The target is a bacterial winged helix-turn-helix domain-containing protein.

Target sequence: MINAIGETAGKVWHFLDEAGEANLNQIKKGVEADPNLILQAIGWLAREDKLVIEKKGRFVTYALKK

Starting antibody Fv, numbered sequentially along each chain: VH: EVQLVESGGGLVQPGGSLRLSCAASGFTVGYYGTHWVRQAPGKGLEWVASISRYGTKTYYADSVKGRFTISADTSKNTAYLQMNSLRAEDTAVYYCARLKNGAFAYWGQGTLVTVSS VL: DIQMTQSPSSLSASVGDRVTITCRASQRDDDDNLLAWYQQKPGKAPKLLIYSASSLQSGVPSRFSGSRSGTDFTLTISSLQPEDFATYYCQQLDPLLRATFGQGTKVEIK

A model of the two together, with the target as the first chain:
């Protein structure tokens, strides 16, 4: 469980590094993992203070902190 | 330091085939997808194809669908563009590139493909 | 589908001039599309100048800047230098990370 979440967090991190920023639907399409693990991985990264999470227009967007 | 090096360009007749390679080297081996961008002589940049870092998602411009196939060998940190049924309008310099922050921060030097009788 | 209109297609300017190049994206419901600007010199690969519409890439001189007003994106060179003689492209990604480039602007020093 924790290993799968950590692996998926790495995948989400690298996707955001390529994309710059993305909404949740884009992350789900771009990350090759189970959708539930993707949500858990986003929570993991957010708890580690590695994300900028903003409402931009109609969508919540995610980006890596620099 | 990340480097991208294209190879496999050359002269080919219409209807022929050619395989391009994009070898990546540096710290981030195997963590990023590969994009091919081409530029016909005297013309602008055109995105051609991309493959995700795990090789499970591929995307193509309409102009090359059904003729070009992108693939990757992550153990060699190399992506390939198999180009079949080549046409004169495919004549271009072909670059491989990698995204960072939504932009192509990394480019190879380009490899020239000439499709001519 | 994203359409990019880049203008002008070419311009001539003197060293020290302020140069402005514009890309207009087609109007869509999507919020903030990522837009990048590139410089390309003859025989060379493109070089990233600006990402995320206004963020300056590391190593790029501060005379380059990017801005946005609605669907209009602008690259500005505040004081043109001889080494800025090049062709400039804008670029956007769609949600599937597929790129679209503007047609380019050739900047000639006169």
């Amino acid at each position: 469980m924790i290993n799968a979440i950590g692996e998926t967090a790495g995948k989400v991190w690298h996707f955001l590094d390529e994309a710059g920023e993305a909404n949740l639907n884009q992350i789900k399409k771009g990350v090759e993992a189970d959708p539930n693990l993707i949500l858990q991985a986003i929570g993991w990264l957010a708890r580690e203070d590695k994300l900028v999470i903003e409402k931009k227009g109609r969508f919540v967007t995610y980006a890596l902190k620099k | 330091e990340v480097q991208l090096v294209e190879s496999g360009g050359g002269l080919v007749q219409p209807g022929g085939s050619l395989r391009l390679s994009c070898a990546a080297s540096g710290f981030t081996v195997g963590y990023y997808g590969t994009h091919w961008v081409r530029q016909a002589p005297g013309k602008g940049l055109e995105w051609v194809a991309s493959i995700s870092r795990y090789g499970t998602k591929t995307y193509y411009a309409d102009s090359v669908k059904g003729r070009f196939t992108i693939s990757a060998d992550t153990s060699k940190n190399t992506a390939y563009l198999q180009m079949n049924s080549l046409r004169a309008e495919d004549t271009a310099v072909y670059y491989c590139a990698r995204l960072k922050n939504g932009a192509f921060a990394y480019w190879g030097q380009g490899t020239l493909v000439t499709v001519s009788s | 589908d994203i359409q990019m209109t880049q203008s002008p297609s070419s311009l001539s300017a003197s060293v020290g001039d302020r140069v402005t190049i514009t890309c207009r994206a087609s109007q869509r419901d999507d919020d903030d599309n990522l837009l990048a600007w590139y410089q390309q010199k003859p025989g060379k690969a493109p070089k990233l100048l600006i990402y995320s519409a206004s963020s300056l890439q590391s190593g790029v001189p501060s005379r380059f800047s990017g801005s946005r007003s609605g669907t209009d994106f602008t690259l500005t060179i505040s004081s043109l230098q001889p080494e800025d003689f090049a062709t400039y492209y804008c670029q956007q990604l769609d949600p599937l990370l597929r790129a679209t480039f503007g047609q380019g602007t050739k900047v000639e020093i006169k």

All structures and binding outcomes here are computational predictions, and none has been measured.

The first mutant combines VH Y54Q, VH L99Y and VL L96F. VH Y54, in CDR-H2, rests against target K11 and E32; VH L99, in CDR-H3, lies on target E18; and VL L96, in CDR-L3, only grazes target K29. The mutant ranks worse than the starting design, which remains the incumbent. No reliable pose emerges, so the new contacts are unknown and no single change can be blamed.

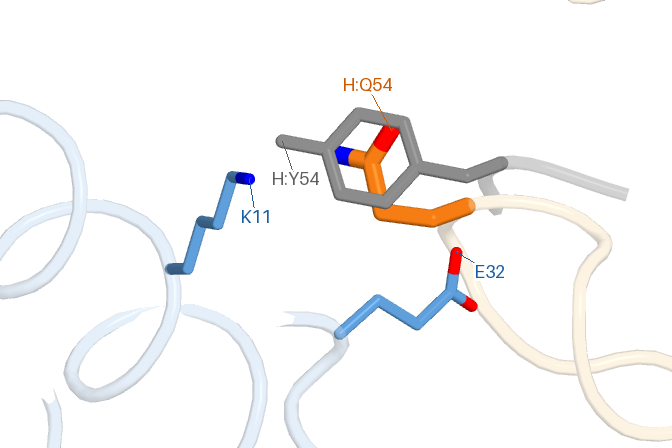
VH Y54Q, laid onto the earlier pose near target K11 and E32, with the old side chain gray, the new one orange and target residues blue. These views use one predicted model apiece and draw its polar contacts as dashes; the description keeps to bonds found in a majority of the models.

VH S52Y replaces a CDR-H2 serine that hydrogen-bonds to target E32. Computed binding is about the same, and the incumbent stays. The tyrosine gives up that bond and just brushes target F15, E18 and G30, while VH K57 settles against target E32 and VH Y59 bonds to the backbone of target K29. These neighbors may make up for the loss.

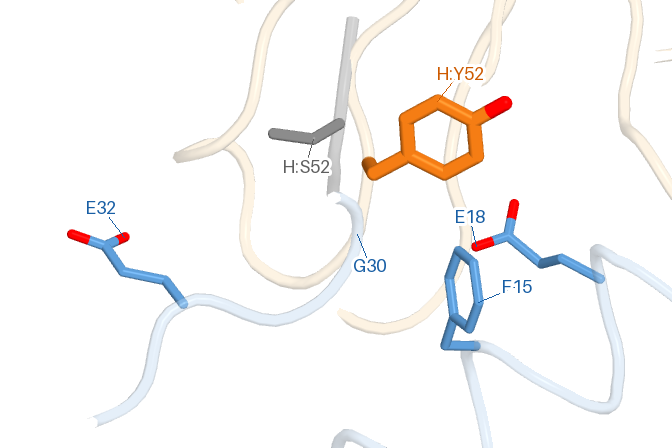
VH S52Y with target F15, E18, G30 and E32.

VL D31E lengthens a CDR-L1 acid that sits against target K56. The ranking is essentially unchanged, and the change is not kept. The glutamate finds no lasting partner, which suggests that the contact with target K56 contributes little.

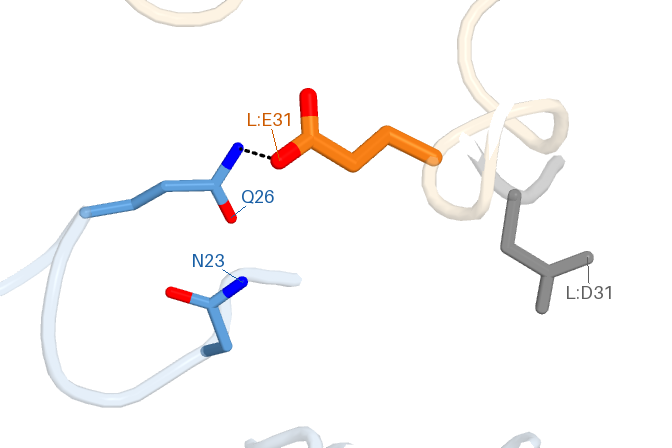
VL D31E near target N23 and Q26, with the old binder laid onto the new pose.

VL D31F puts an aromatic ring in place of the same aspartate beside target K56. This is expected to reduce affinity and is dropped. The complex cannot be modelled with confidence, but since glutamate is tolerated, a bulky nonpolar group may be a poor match for this largely polar patch.

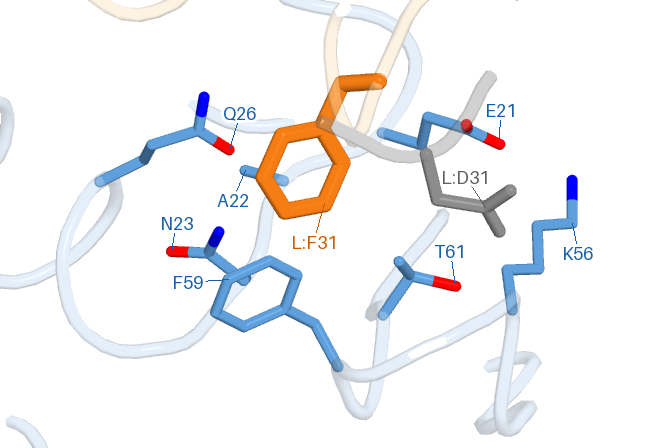
VL D31F, laid onto the earlier pose among target E21, A22, N23, Q26, K56, F59 and T61.

VH Y32H alters a CDR-H1 tyrosine that hydrogen-bonds to target D17 and leans on target D17 and E18. The mutant ranks level with the incumbent and is set aside. Histidine makes only glancing contacts, but VH R53 now reaches target E18 and the backbone of target G30, perhaps compensating.

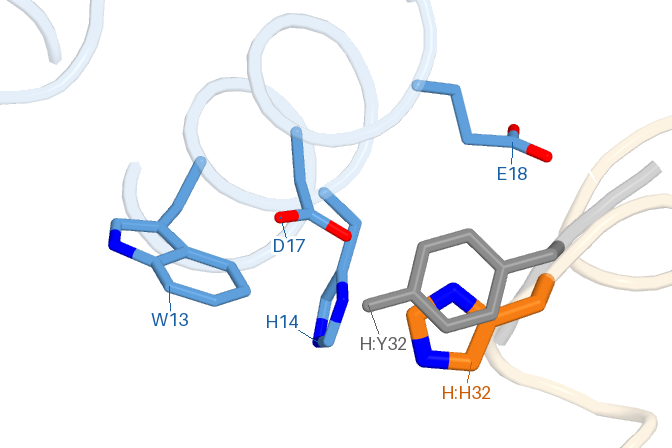
VH Y32H with target W13, H14, D17 and E18.

VL L97W enlarges a CDR-L3 leucine lying against target F15 and A19. The modelled interface holds steady, so leucine stays. Tryptophan keeps both contacts and adds target E18, while VL D31 leaves target K56. This hydrophobic spot apparently has room for a larger group without rewarding it.

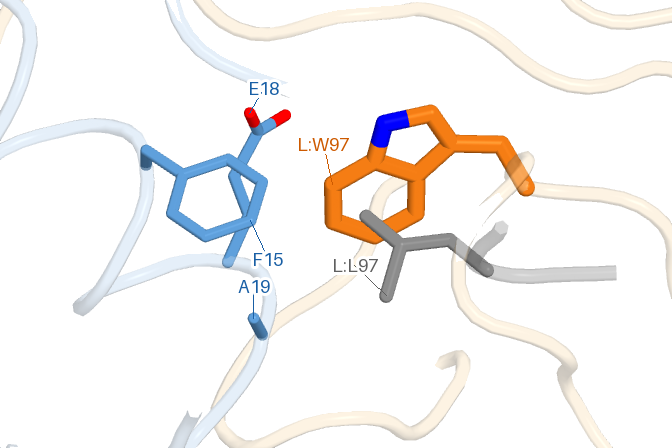
VL L97W with target F15, E18 and A19.

VH Y31T, VH K100N and VL L97D come together. VH Y31, in CDR-H1, lies against target H14; VH K100, in CDR-H3, forms a salt bridge with target D17; and VL L97 covers target F15 and A19. Computed binding goes down, and the mutant is discarded. Its pose is too uncertain to read. Losing a ring, removing a charge pair and placing an acid on a nonpolar patch are all plausible costs that cannot be separated here.

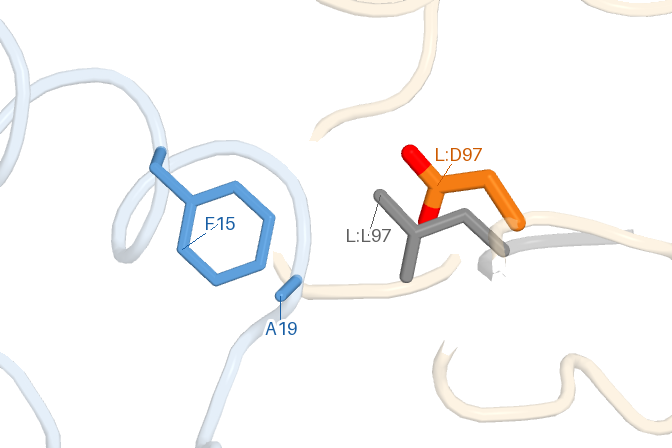
VL L97D, laid onto the earlier pose beside target F15 and A19.

The next mutant carries VH L99I, VL D29L and VL D31E. VH L99 contacts target E18, VL D29 in CDR-L1 has no consistent partner, and VL D31 contacts target K56. It ranks higher and becomes the incumbent, with all three changes carried forward.

The pose shifts. VH I99 stays on target E18, VL L29 remains unengaged, and VL E31 skims target Q26. VH R53 gains contacts with target E18 and G30, and VH Y54 hydrogen-bonds to target H14, while VL L97 leaves target F15 and A19. The benefit may come from this reseating. VL D31E was neutral alone, and no single change can take the credit.

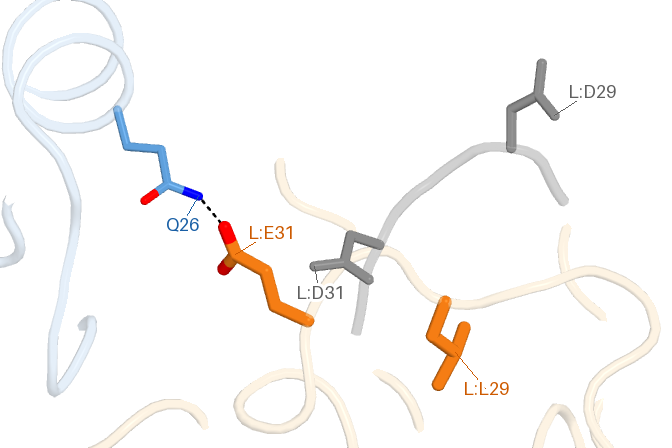
VL D31E and D29L with target Q26, the old binder laid onto the new pose.

VH G33S adds a small side chain in CDR-H1, where the glycine backbone hydrogen-bonds to target E18. The modelled interface improves greatly, making this the incumbent. Serine keeps the backbone bond and adds another through its hydroxyl, so it holds target E18 twice. A short donor suits a nearby carboxylate, which probably explains much of the gain. Elsewhere, VL E31 bonds to target Q26 and VL D32 pairs with target K29, although VH N101 loses contacts with target D17 and G20.

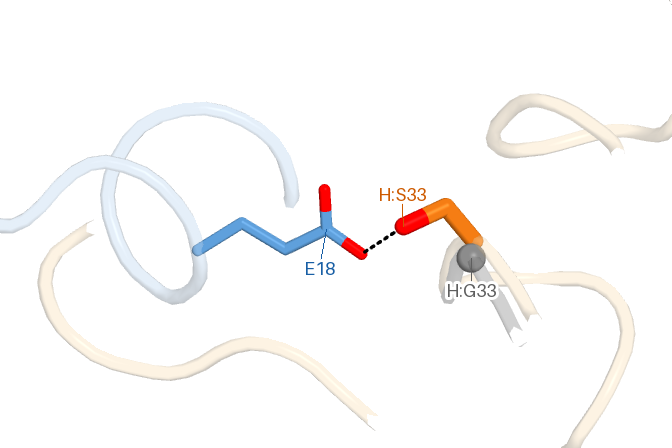
VH G33S with target E18.

VH I99Y tests a ring where isoleucine presses against target E18. The mutant ranks far lower, and isoleucine is retained. Tyrosine still contacts that glutamate, and VL D32 loses a hydrogen bond to target Q26, which hardly explains so large a drop. The earlier mutant containing VH Y99 also fared badly, so this position may need a compact aliphatic side chain.

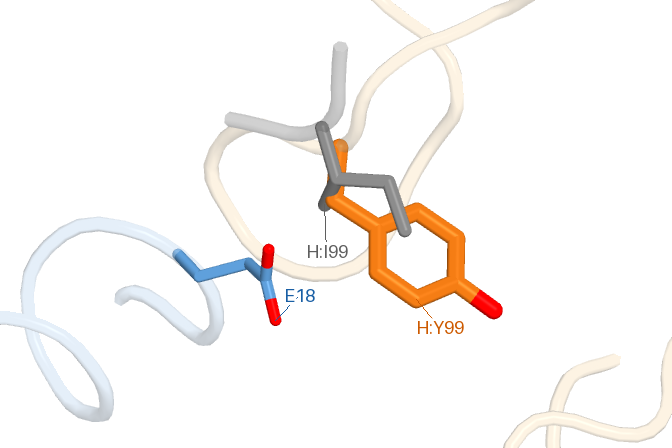
VH I99Y with target E18.

VH Y31V, Y32R and R53I are made together. VH Y31 touches target H14, and VH Y32 touches target H14 and hydrogen-bonds to target D17. VH R53, in CDR-H2, lies along target H14, F15 and E18, forming a salt bridge with E18 and a hydrogen bond to the G30 backbone. Computed binding falls sharply, and none is kept. VH V31 still meets target H14 and VH R32 pairs with target D17, but VH I53 offers only nonpolar contact with target K11 and F15. Losing the polar links of VH R53 is a likely cost, though it is not isolated.

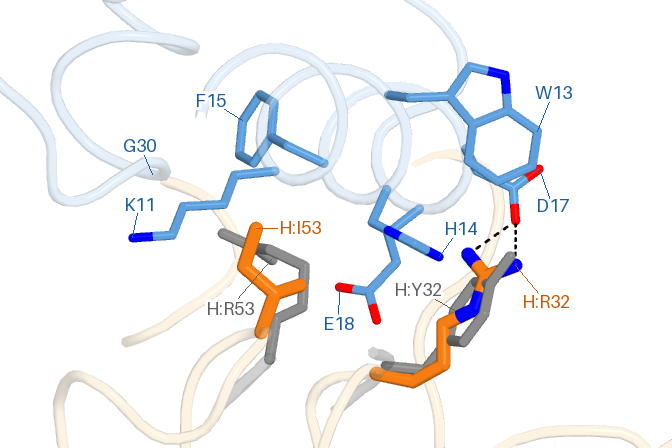
VH R53I and Y32R with target K11, W13, H14, F15, D17, E18 and G30.

VH Y31R on its own replaces the ring lying against target H14. It ranks worse, so tyrosine stays. Arginine still reaches the histidine, while VH T56 loses its packing against target E32. A flat aromatic ring may fit the imidazole better, consistent with the poorer mutants that carry threonine or valine here.

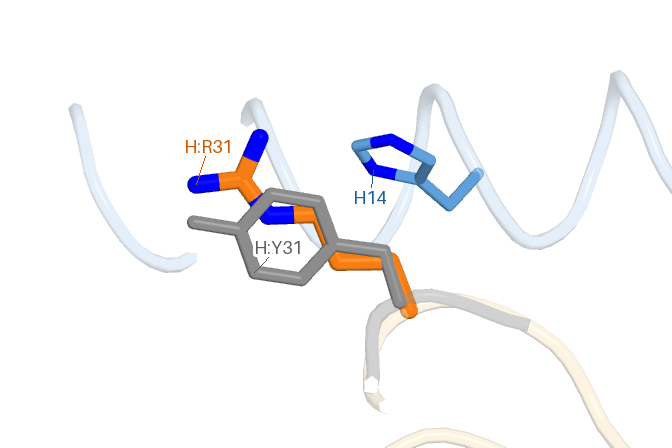
VH Y31R with target H14.

VL P95I changes a CDR-L3 proline that touched target Q26 at the start but has no stable contact in the incumbent. The change is expected to enhance affinity and is carried forward. Isoleucine makes no stable contact either, but neighboring VL L96 now rests on target F15 and A19. The effect is probably indirect: removing proline's backbone constraint may let the loop bring leucine onto this hydrophobic patch.

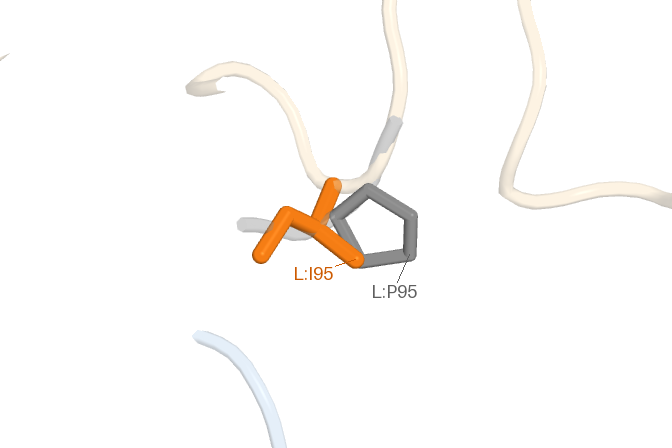
VL P95I, with no target residue near enough to be drawn.

Another mutant joins VH Y31S, VH S33R and VL E31R. VH Y31 contacts target H14, VH S33 bonds twice to target E18, and VL E31 hydrogen-bonds to target N23 and Q26. The modelled interface deteriorates severely, and the incumbent stands. VH S31 still touches target H14. VH R33 keeps its backbone bond and lies against target E18 without forming a salt bridge, and VL R31 touches target Q26 but loses both hydrogen bonds. VH R53 and Y54 also lose contacts with target H14. The missing polar bonds probably matter, though the blame cannot be divided.

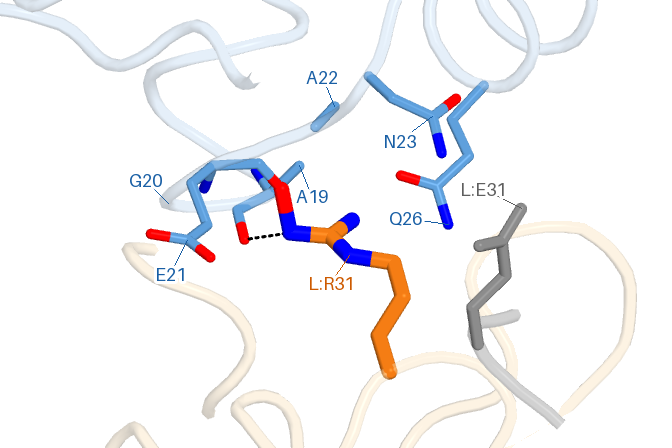
VL E31R with target A19, G20, E21, A22, N23 and Q26.

VH K100Q removes the CDR-H3 charge that pairs with target D17. Computed binding goes down steeply, so lysine is kept. Glutamine makes only faint contact with target D17 and E18. A neutral amide apparently cannot replace the salt bridge, in keeping with the poorer mutant containing VH K100N.

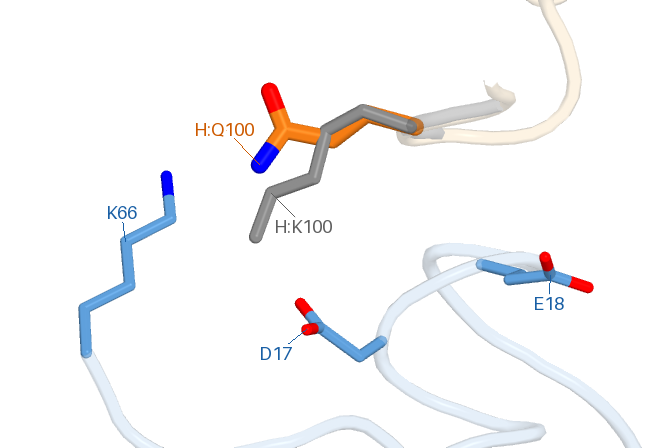
VH K100Q with target D17, E18 and K66.

The best design overall carries VH G33S and L99I with VL D29L, D31E and P95I. It ranks far better than the start, and its interface is predicted with confidence.

Final sequence: VH: EVQLVESGGGLVQPGGSLRLSCAASGFTVGYYSTHWVRQAPGKGLEWVASISRYGTKTYYADSVKGRFTISADTSKNTAYLQMNSLRAEDTAVYYCARIKNGAFAYWGQGTLVTVSS VL: DIQMTQSPSSLSASVGDRVTITCRASQRLDEDNLLAWYQQKPGKAPKLLIYSASSLQSGVPSRFSGSRSGTDFTLTISSLQPEDFATYYCQQLDILLRATFGQGTKVEIK

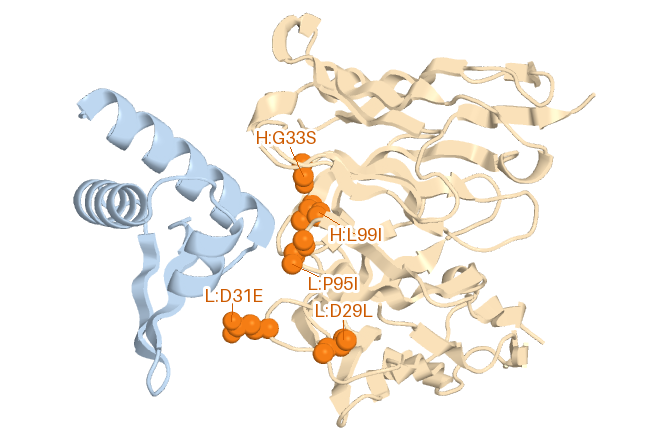
The whole final complex, with the target pale blue, the binder pale orange and side chains that differ from the start as orange spheres.

The predictions favor a binder centered on the target helix bearing H14, D17 and E18. Target D17 wants positive charge, supplied by VH K100 and R98, alongside a hydrogen bond from VH Y32. Target E18 is held by a small hydroxyl at VH 33, arginine at VH 53, a compact aliphatic residue at VH 99 and the backbone of VH N101 and G102. Tyrosines at VH 31 and 54 suit target H14.

Around this core, the models favor a hydrophobic side chain on target F15 and A19, here VL L96, with isoleucine preferred to proline just before it. The acids VL E31 and D32 engage target N23, Q26 and K29, while VH T56 and K57 hold target E32.

The predictions argue most directly against neutralizing VH K100, putting tyrosine at VH 99, replacing VH Y31 with arginine or placing phenylalanine at VL 31. Evidence from combined changes also cautions against removing VH R53 or putting arginine at VH 33 or VL 31.